Fitting a minibinder to an archaeal peptidase A2 domain

A surface made of strands and loops poses an awkward chemical problem for a helical binder. It mixes greasy side chains and charged ones with exposed backbone groups that can form hydrogen bonds. A helix uses most of its own backbone groups internally, so its side chains have to meet nearly all of these needs.

The target here is a peptidase A2 domain-containing protein from a Thermoproteota archaeon, and the sequence may be just one domain of it.

Target sequence: MRVPYSREYDPPAPVIEVTVKPPKGKGVRVKALIDSGADISAFPRELLRELKLVPGSLVKVQGYDGSIEEIYSYFIEVDVKGIVKDIVEAVPGEHMLLGRNFLRLVNVTLRGKENELEIVDP

The starting binder has 87 residues: SMYLAMPLLAQIEARLIQEEGVDASNVEVSEGAQEEFKEAVKEISKIKDKKEMKAALLKLAKKFGAKEFVKLFKKVSKELVKWLFNQ

Predicted complex (target, then binder):
Amino acid sequence: MRVPYSREYDPPAPVIEVTVKPPKGKGVRVKALIDSGADISAFPRELLRELKLVPGSLVKVQGYDGSIEEIYSYFIEVDVKGIVKDIVEAVPGEHMLLGRNFLRLVNVTLRGKENELEIVDP
Amino acid sequence: SMYLAMPLLAQIEARLIQEEGVDASNVEVSEGAQEEFKEAVKEISKIKDKKEMKAALLKLAKKFGAKEFVKLFKKVSKELVKWLFNQ
């Protein structure tokens, strides 16, 4: 599947549409940034609370300023239509990020000269 | 249900780490211990009374030891949630 980069970012960024779902209840369609620099995925705290997710484990997260926080992770089902559907661990964060714990499930090609990404599960 | 057990497990883990200062970073747990822990949590999750469920989870933490409990829970939490999603 080939997806144009999002022009909501400057420069344009690799953003994909995903459906995120709790164990019980309806999924929510969101746009999330592909972030190979992030160890773990992240979603806004309001979204995690709205979905009434089950807390996972206490994890250490490091902010850009080097500070360390211990916060609960959460498990959420991430569905990229026609590509992958699996459970991903996520922490509360300011942005919707798909980190390396998601990226390990797929092959992503960043075609920066075309401002598009390709995502496949071979 | 596992939907009730997971928050209780997370609370016990947080108390061990944050209040008791447990550090499980250098702890090793066997695949056999991971399977035993998973099966024990699944059985405990069938307890209907929340107080009895919590007491059983605390007893499980004492059985394995605090460091091992923290490590085991971190190792298997995703699989427990996968089991919950499939119920």

All the structures here are generated by a model, and every effect on binding is predicted from them rather than measured.

The binder uses helices 1 and 4. Helix 1 lies along the target's K52 to L58 stretch and Y72, while helix 4 runs from the target's G56 across F75 and I87 to the loop holding P22 and P23. Mutations are always in the binder. Each design is made from, and compared with, the best one so far, called the reference.

What does S77T, in helix 4, do? Predicted affinity stays about the same. Serine already rests against the target's F75, and threonine, with its extra methyl group, also touches G56. The added contact brings no clear benefit, so serine stays.

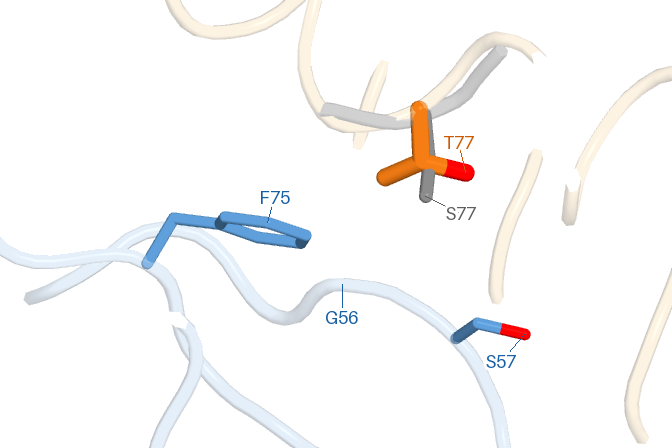
S77T beside the target's G56, S57 and F75, with the old side chain in gray, the new one in orange and target residues in blue. Dashes in these pictures mark polar contacts in a single prediction; a bond that most other predictions lack is treated as absent in the text.

How does F85Y, near the end of helix 4, fare? It is predicted to strengthen binding. Phenylalanine sits against the target's P22, P23, E77 and I87. Tyrosine keeps that packing and adds hydrogen bonds to the backbone of K21 and E77, probably because the ring holds its hydroxyl within reach of them. This design becomes the reference.

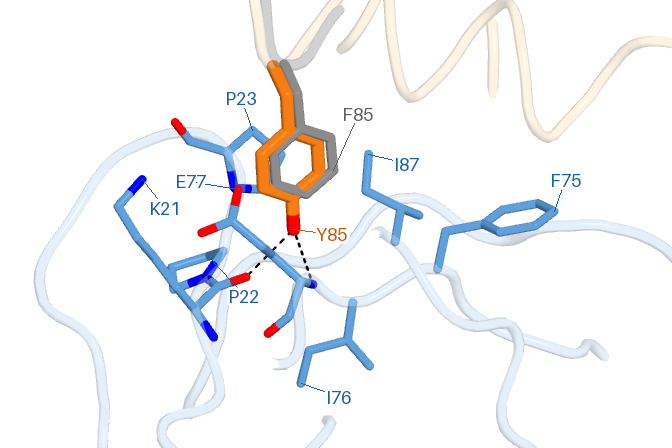
F85Y among the target's K21, P22, P23, E77 and I87.

What about the opposite swap, Y3F, in helix 1? The model sees little difference. Tyrosine lies against the target's P23 and V54, and phenylalanine does likewise while also reaching K24. This hydroxyl seems dispensable, but the reference keeps Y3.

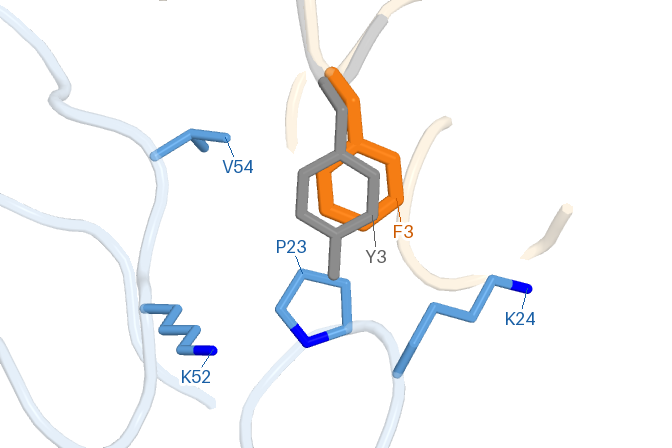
Y3F near the target's P23, K24, K52 and V54.

What happens with E13L in helix 1 and Y85I in helix 4 together? The design is far less likely to bind, by the model, which cannot place it with confidence. Neither new side chain can make the hydrogen bonds that the binder's E13 forms with the target's S57 and L58 backbone, or those Y85 forms with the K21 and E77 backbone. Either loss could matter, and both mutations are dropped.

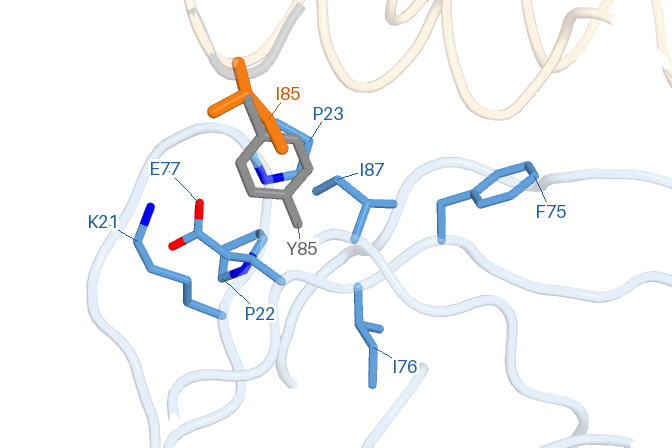
Y85I, with the target's K21, P22, P23, E77 and I87.

How does a charge reversal in helix 4, E79K, turn out? Predicted affinity is much lower, and no reliable pose emerges. The binder's E79 has no consistent contact with the target, so the contacts do not explain this. An effect on the binder's own fold or charge balance is possible. Glutamate stays.

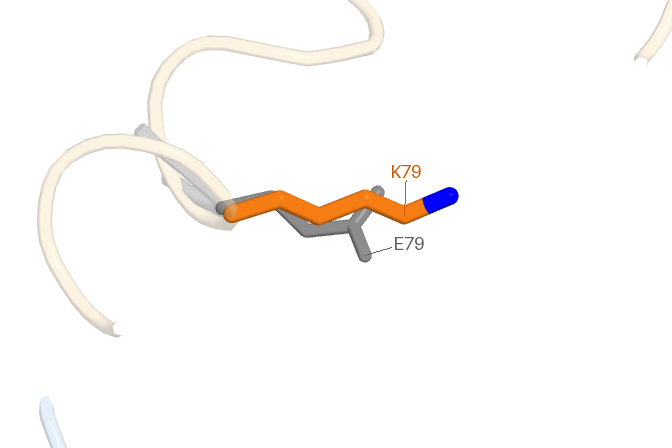
E79K, with no target residue close enough to draw.

Does V81Q, in helix 4, change anything? In silico, it roughly ties with the reference. Valine nestles against the target's V54, F75 and I87. Glutamine keeps only F75 but hydrogen bonds to the P55 backbone, and other contacts shift around it. Polar gains may offset lost packing, and V81 remains.

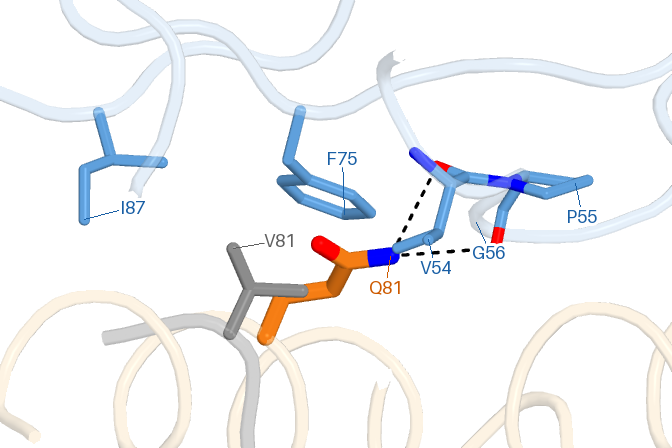
V81Q amid the target's V54, P55, F75 and I87.

What comes of Y85D? It is predicted to weaken binding. Aspartate touches only the target's P23, giving up tyrosine's backbone hydrogen bonds and the rest of its packing. It is probably too short for the site, and its charge may sit badly near the target's E77. Y85 is retained.

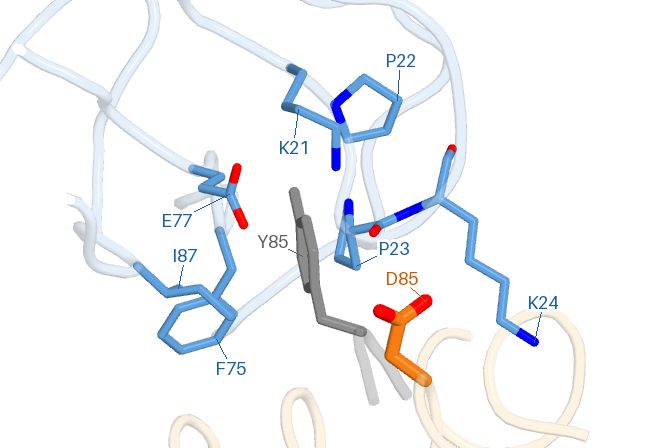
Y85D near the target's K21, P22, P23, E77 and I87.

How do P7L in helix 1 and F73K in helix 4 do as a pair? They outperform the reference in silico. Leucine touches the target's P55 as proline did, and generally suits a helix better. Lysine trades phenylalanine's packing against the target's G56 and S57 for a hydrogen bond to the G56 backbone, while the binder's E13 loses its bond to S57. The credit cannot be divided, and both mutations enter the new reference.

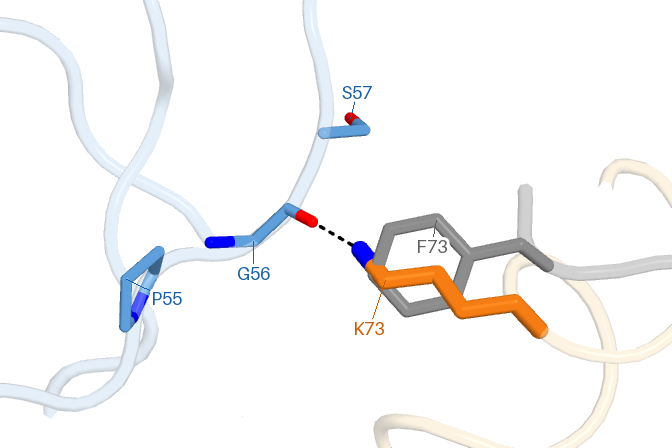
F73K beside the target's P55, G56 and S57.

What does L7I do to that design? Predicted affinity is essentially unchanged. Both isomers lean on the target's P55, which suggests that this contact is not fussy about where the side chain branches. Leucine stays.

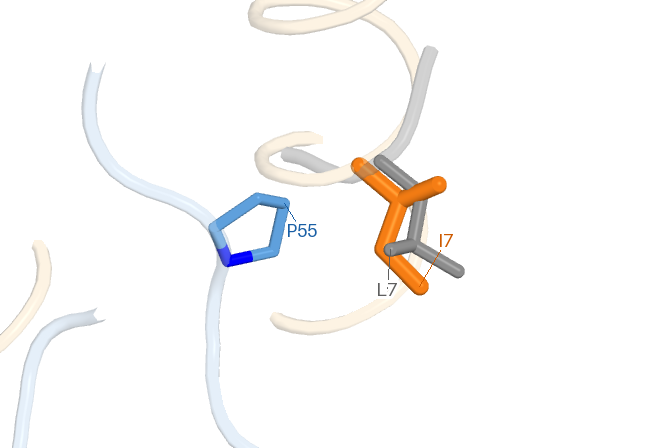
L7I next to the target's P55.

And E13I, further along helix 1? It is predicted to weaken binding sharply, leaving no trustworthy pose. In the reference, the binder's E13 only grazes the target's G56, S57 and Y72, so the contacts say little about why. The earlier design containing E13L also lost its pose, hinting that greasy side chains are unwelcome here. E13 is kept.

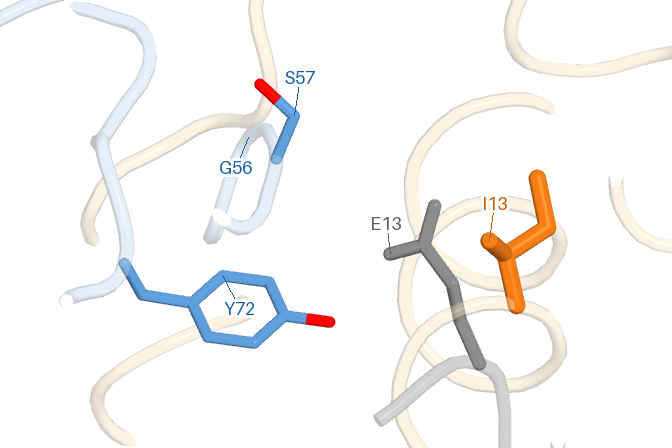
E13I laid onto the earlier design's pose, near the target's G56, S57 and Y72.

What is the effect of Y85R? By the model, this design is less likely to bind. Arginine forms a salt bridge with the target's E77 and touches P23, but loses the backbone hydrogen bonds and most of the packing. In helix 1, the binder's A10 and A14 also come off the target's Y72. Pairing charges apparently cannot replace a well-seated ring, so tyrosine stays.

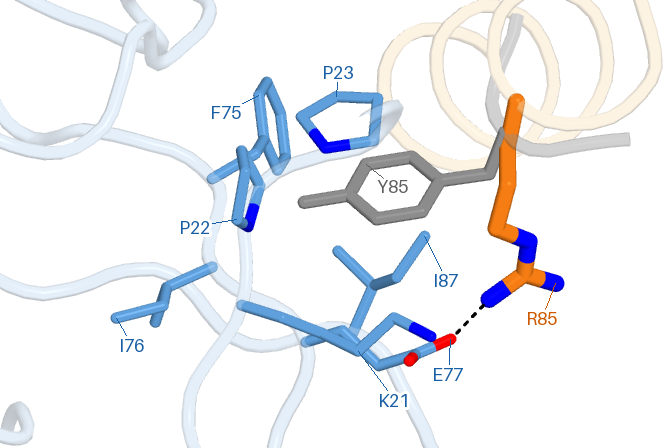
Y85R among the target's K21, P22, P23, E77 and I87.

Where does combining Y3E and S77Y lead? The pair underperforms in silico. Glutamate exchanges packing against the target's K52 and V54 for a salt bridge with K24. The new tyrosine covers the target's G56 and F75 and hydrogen bonds to the P55 backbone, while the binder's A10 loses contact with the target's Y72. Lost packing may outweigh the new bonds, though neither mutation can be singled out. Neither is carried forward.

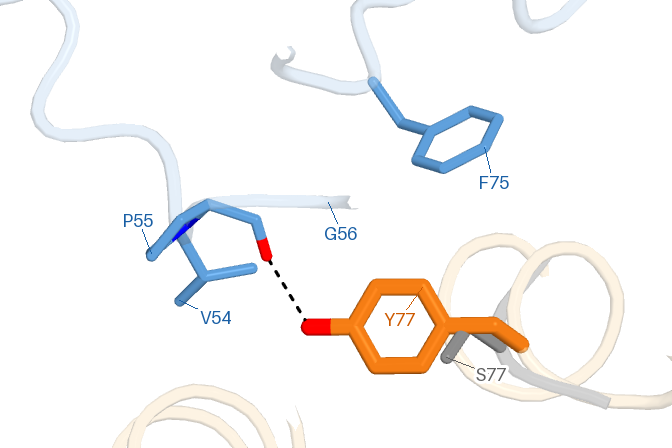
S77Y beside the target's V54, P55, G56 and F75.

How does K73W compare? Its predicted affinity is far lower. Tryptophan still hydrogen bonds to the target's G56 backbone, so the contacts offer no clear explanation. Lysine's charge or flexibility may matter beyond that bond, and it is retained.

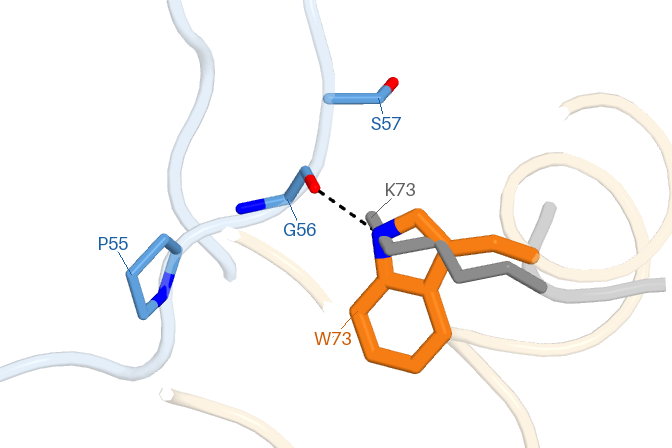
K73W against the target's P55, G56 and S57.

What about K73M at the same position? This design underperforms by a wide margin in silico. Methionine is long and flexible like lysine, but uncharged, and it neither bonds to the target's G56 nor makes any other lasting contact. Taken with tryptophan, this points to the charged amino group as the useful feature. K73 stays.

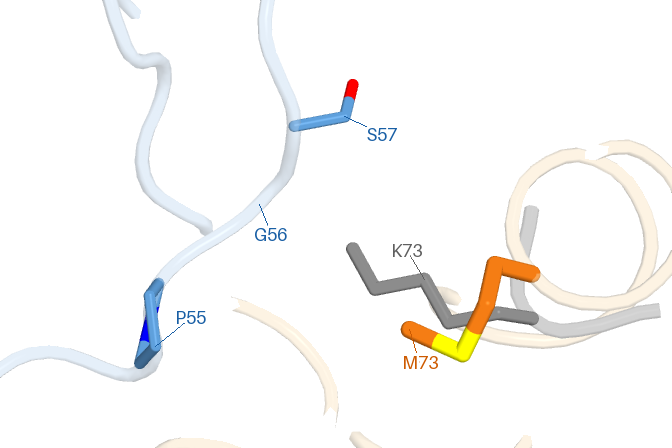
K73M near the target's P55, G56 and S57.

What do A10S and E13A do together in helix 1? They are predicted to weaken binding. The binder's A10 packs against the target's P55 and Y72, and its backbone hydrogen bonds to Y72. Serine replaces all this with bonds to the backbone of P55 and G56, while A13 makes no stable contact. Either mutation could be responsible, and both are left behind.

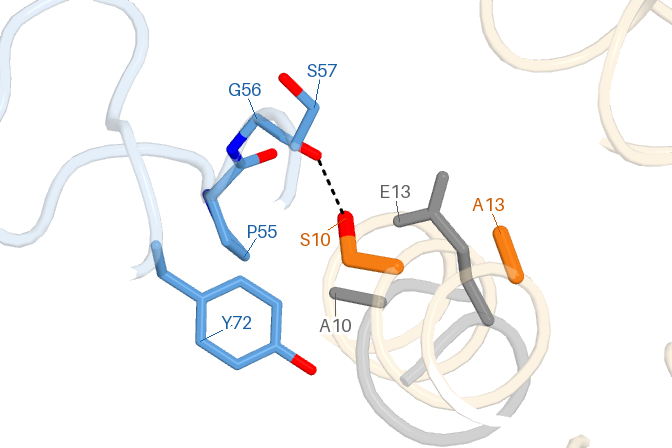
A10S and E13A, with the target's P55, G56, S57 and Y72.

How does A14Y, also in helix 1, perform? Predicted affinity is higher. Alanine touches only the target's Y72, whereas tyrosine reaches L58 and E70 and hydrogen bonds to E70. The binder's E13 and K73 also gain bonds to the target's S57, although A10 and Q18 give up some contacts. A ring with a polar tip plausibly suits a greasy residue next to an acidic one. This becomes the reference.

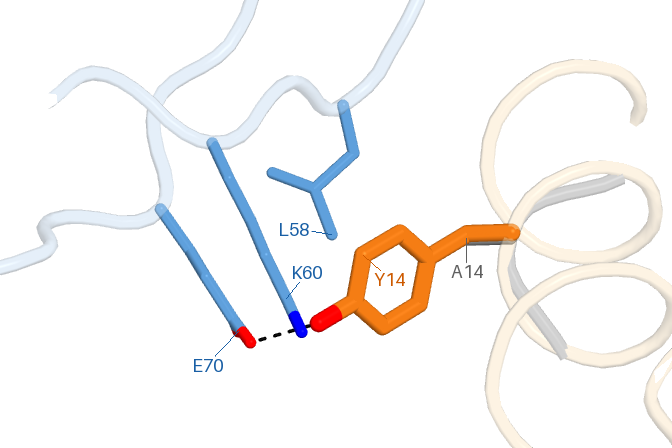
A14Y with the target's L58, K60 and E70, the old binder laid onto the new pose.

What follows from L84Y, in helix 4? The model rates it less likely to bind. Tyrosine keeps leucine's contact with the target's P23 and adds V54, so the contacts do not account for the decline. Leucine remains.

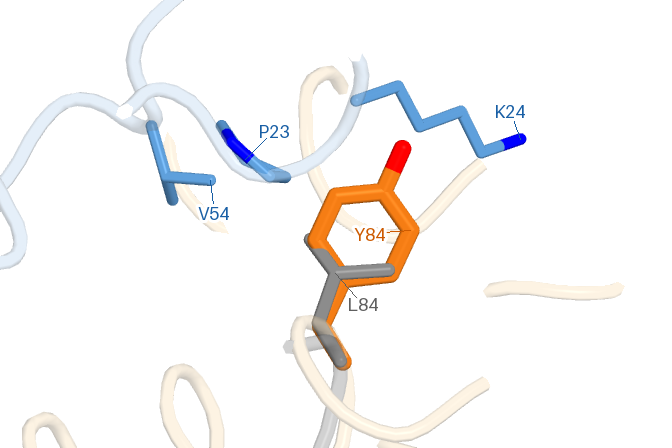
L84Y near the target's P23, K24 and V54.

How do Y3W and M6Y fare together in helix 1? Predicted affinity is much lower. Tryptophan keeps the target's V54 but swaps K52 and L53 for P23. The new tyrosine leaves the target's F75 for P55, hydrogen bonding to its backbone. Further along, the binder's Y14 loses the target's E70 and A10 loses Y72. The added bulk may displace the helix, though the two effects cannot be separated. Both mutations are discarded.

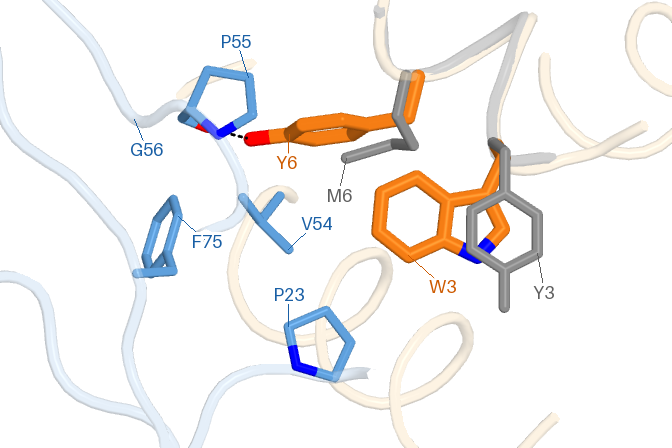
Y3W and M6Y with the target's P23, V54, P55 and F75, the old binder laid onto the new pose.

The best design overall carries P7L, A14Y, F73K and F85Y. It far outperforms the starting binder in silico, and the model is confident in its interface.

Final sequence: SMYLAMLLLAQIEYRLIQEEGVDASNVEVSEGAQEEFKEAVKEISKIKDKKEMKAALLKLAKKFGAKEFVKLKKKVSKELVKWLYNQ

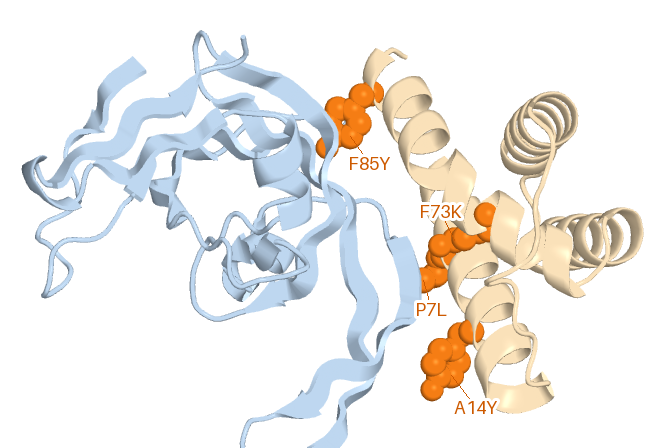
The whole final complex, with the target in pale blue, the binder in pale orange and the side chains that differ from the start as orange spheres.

So what does this target want? The predictions favor a tyrosine on each helix that both packs and hydrogen bonds. The binder's Y85 lies against the target's P22, P23 and I87 while bonding to the backbone of K21 and E77, and its Y14 meets the target's L58 and E70. Between them, the predictions favor lysine at binder position 73 and glutamate at 13, supplying polar partners for the target's G56 and S57.

The supporting positions offer some latitude. The model accepts tyrosine or phenylalanine at binder position 3, leucine or isoleucine at 7, serine or threonine at 77, and valine or glutamine at 81. The binder's M6, A10 and L84 add packing, while its K78 and K82 form salt bridges with the target's D86, though those lysines are never varied.

The predictions argue against aspartate or arginine at binder position 85, tryptophan or methionine at 73, isoleucine at 13, tyrosine at 84, lysine at 79, and enlarging 3 and 6 together. A new hydrogen bond or salt bridge is often not enough on this surface, and the clearest modelled gains from single mutations come when a polar bond arrives together with good packing.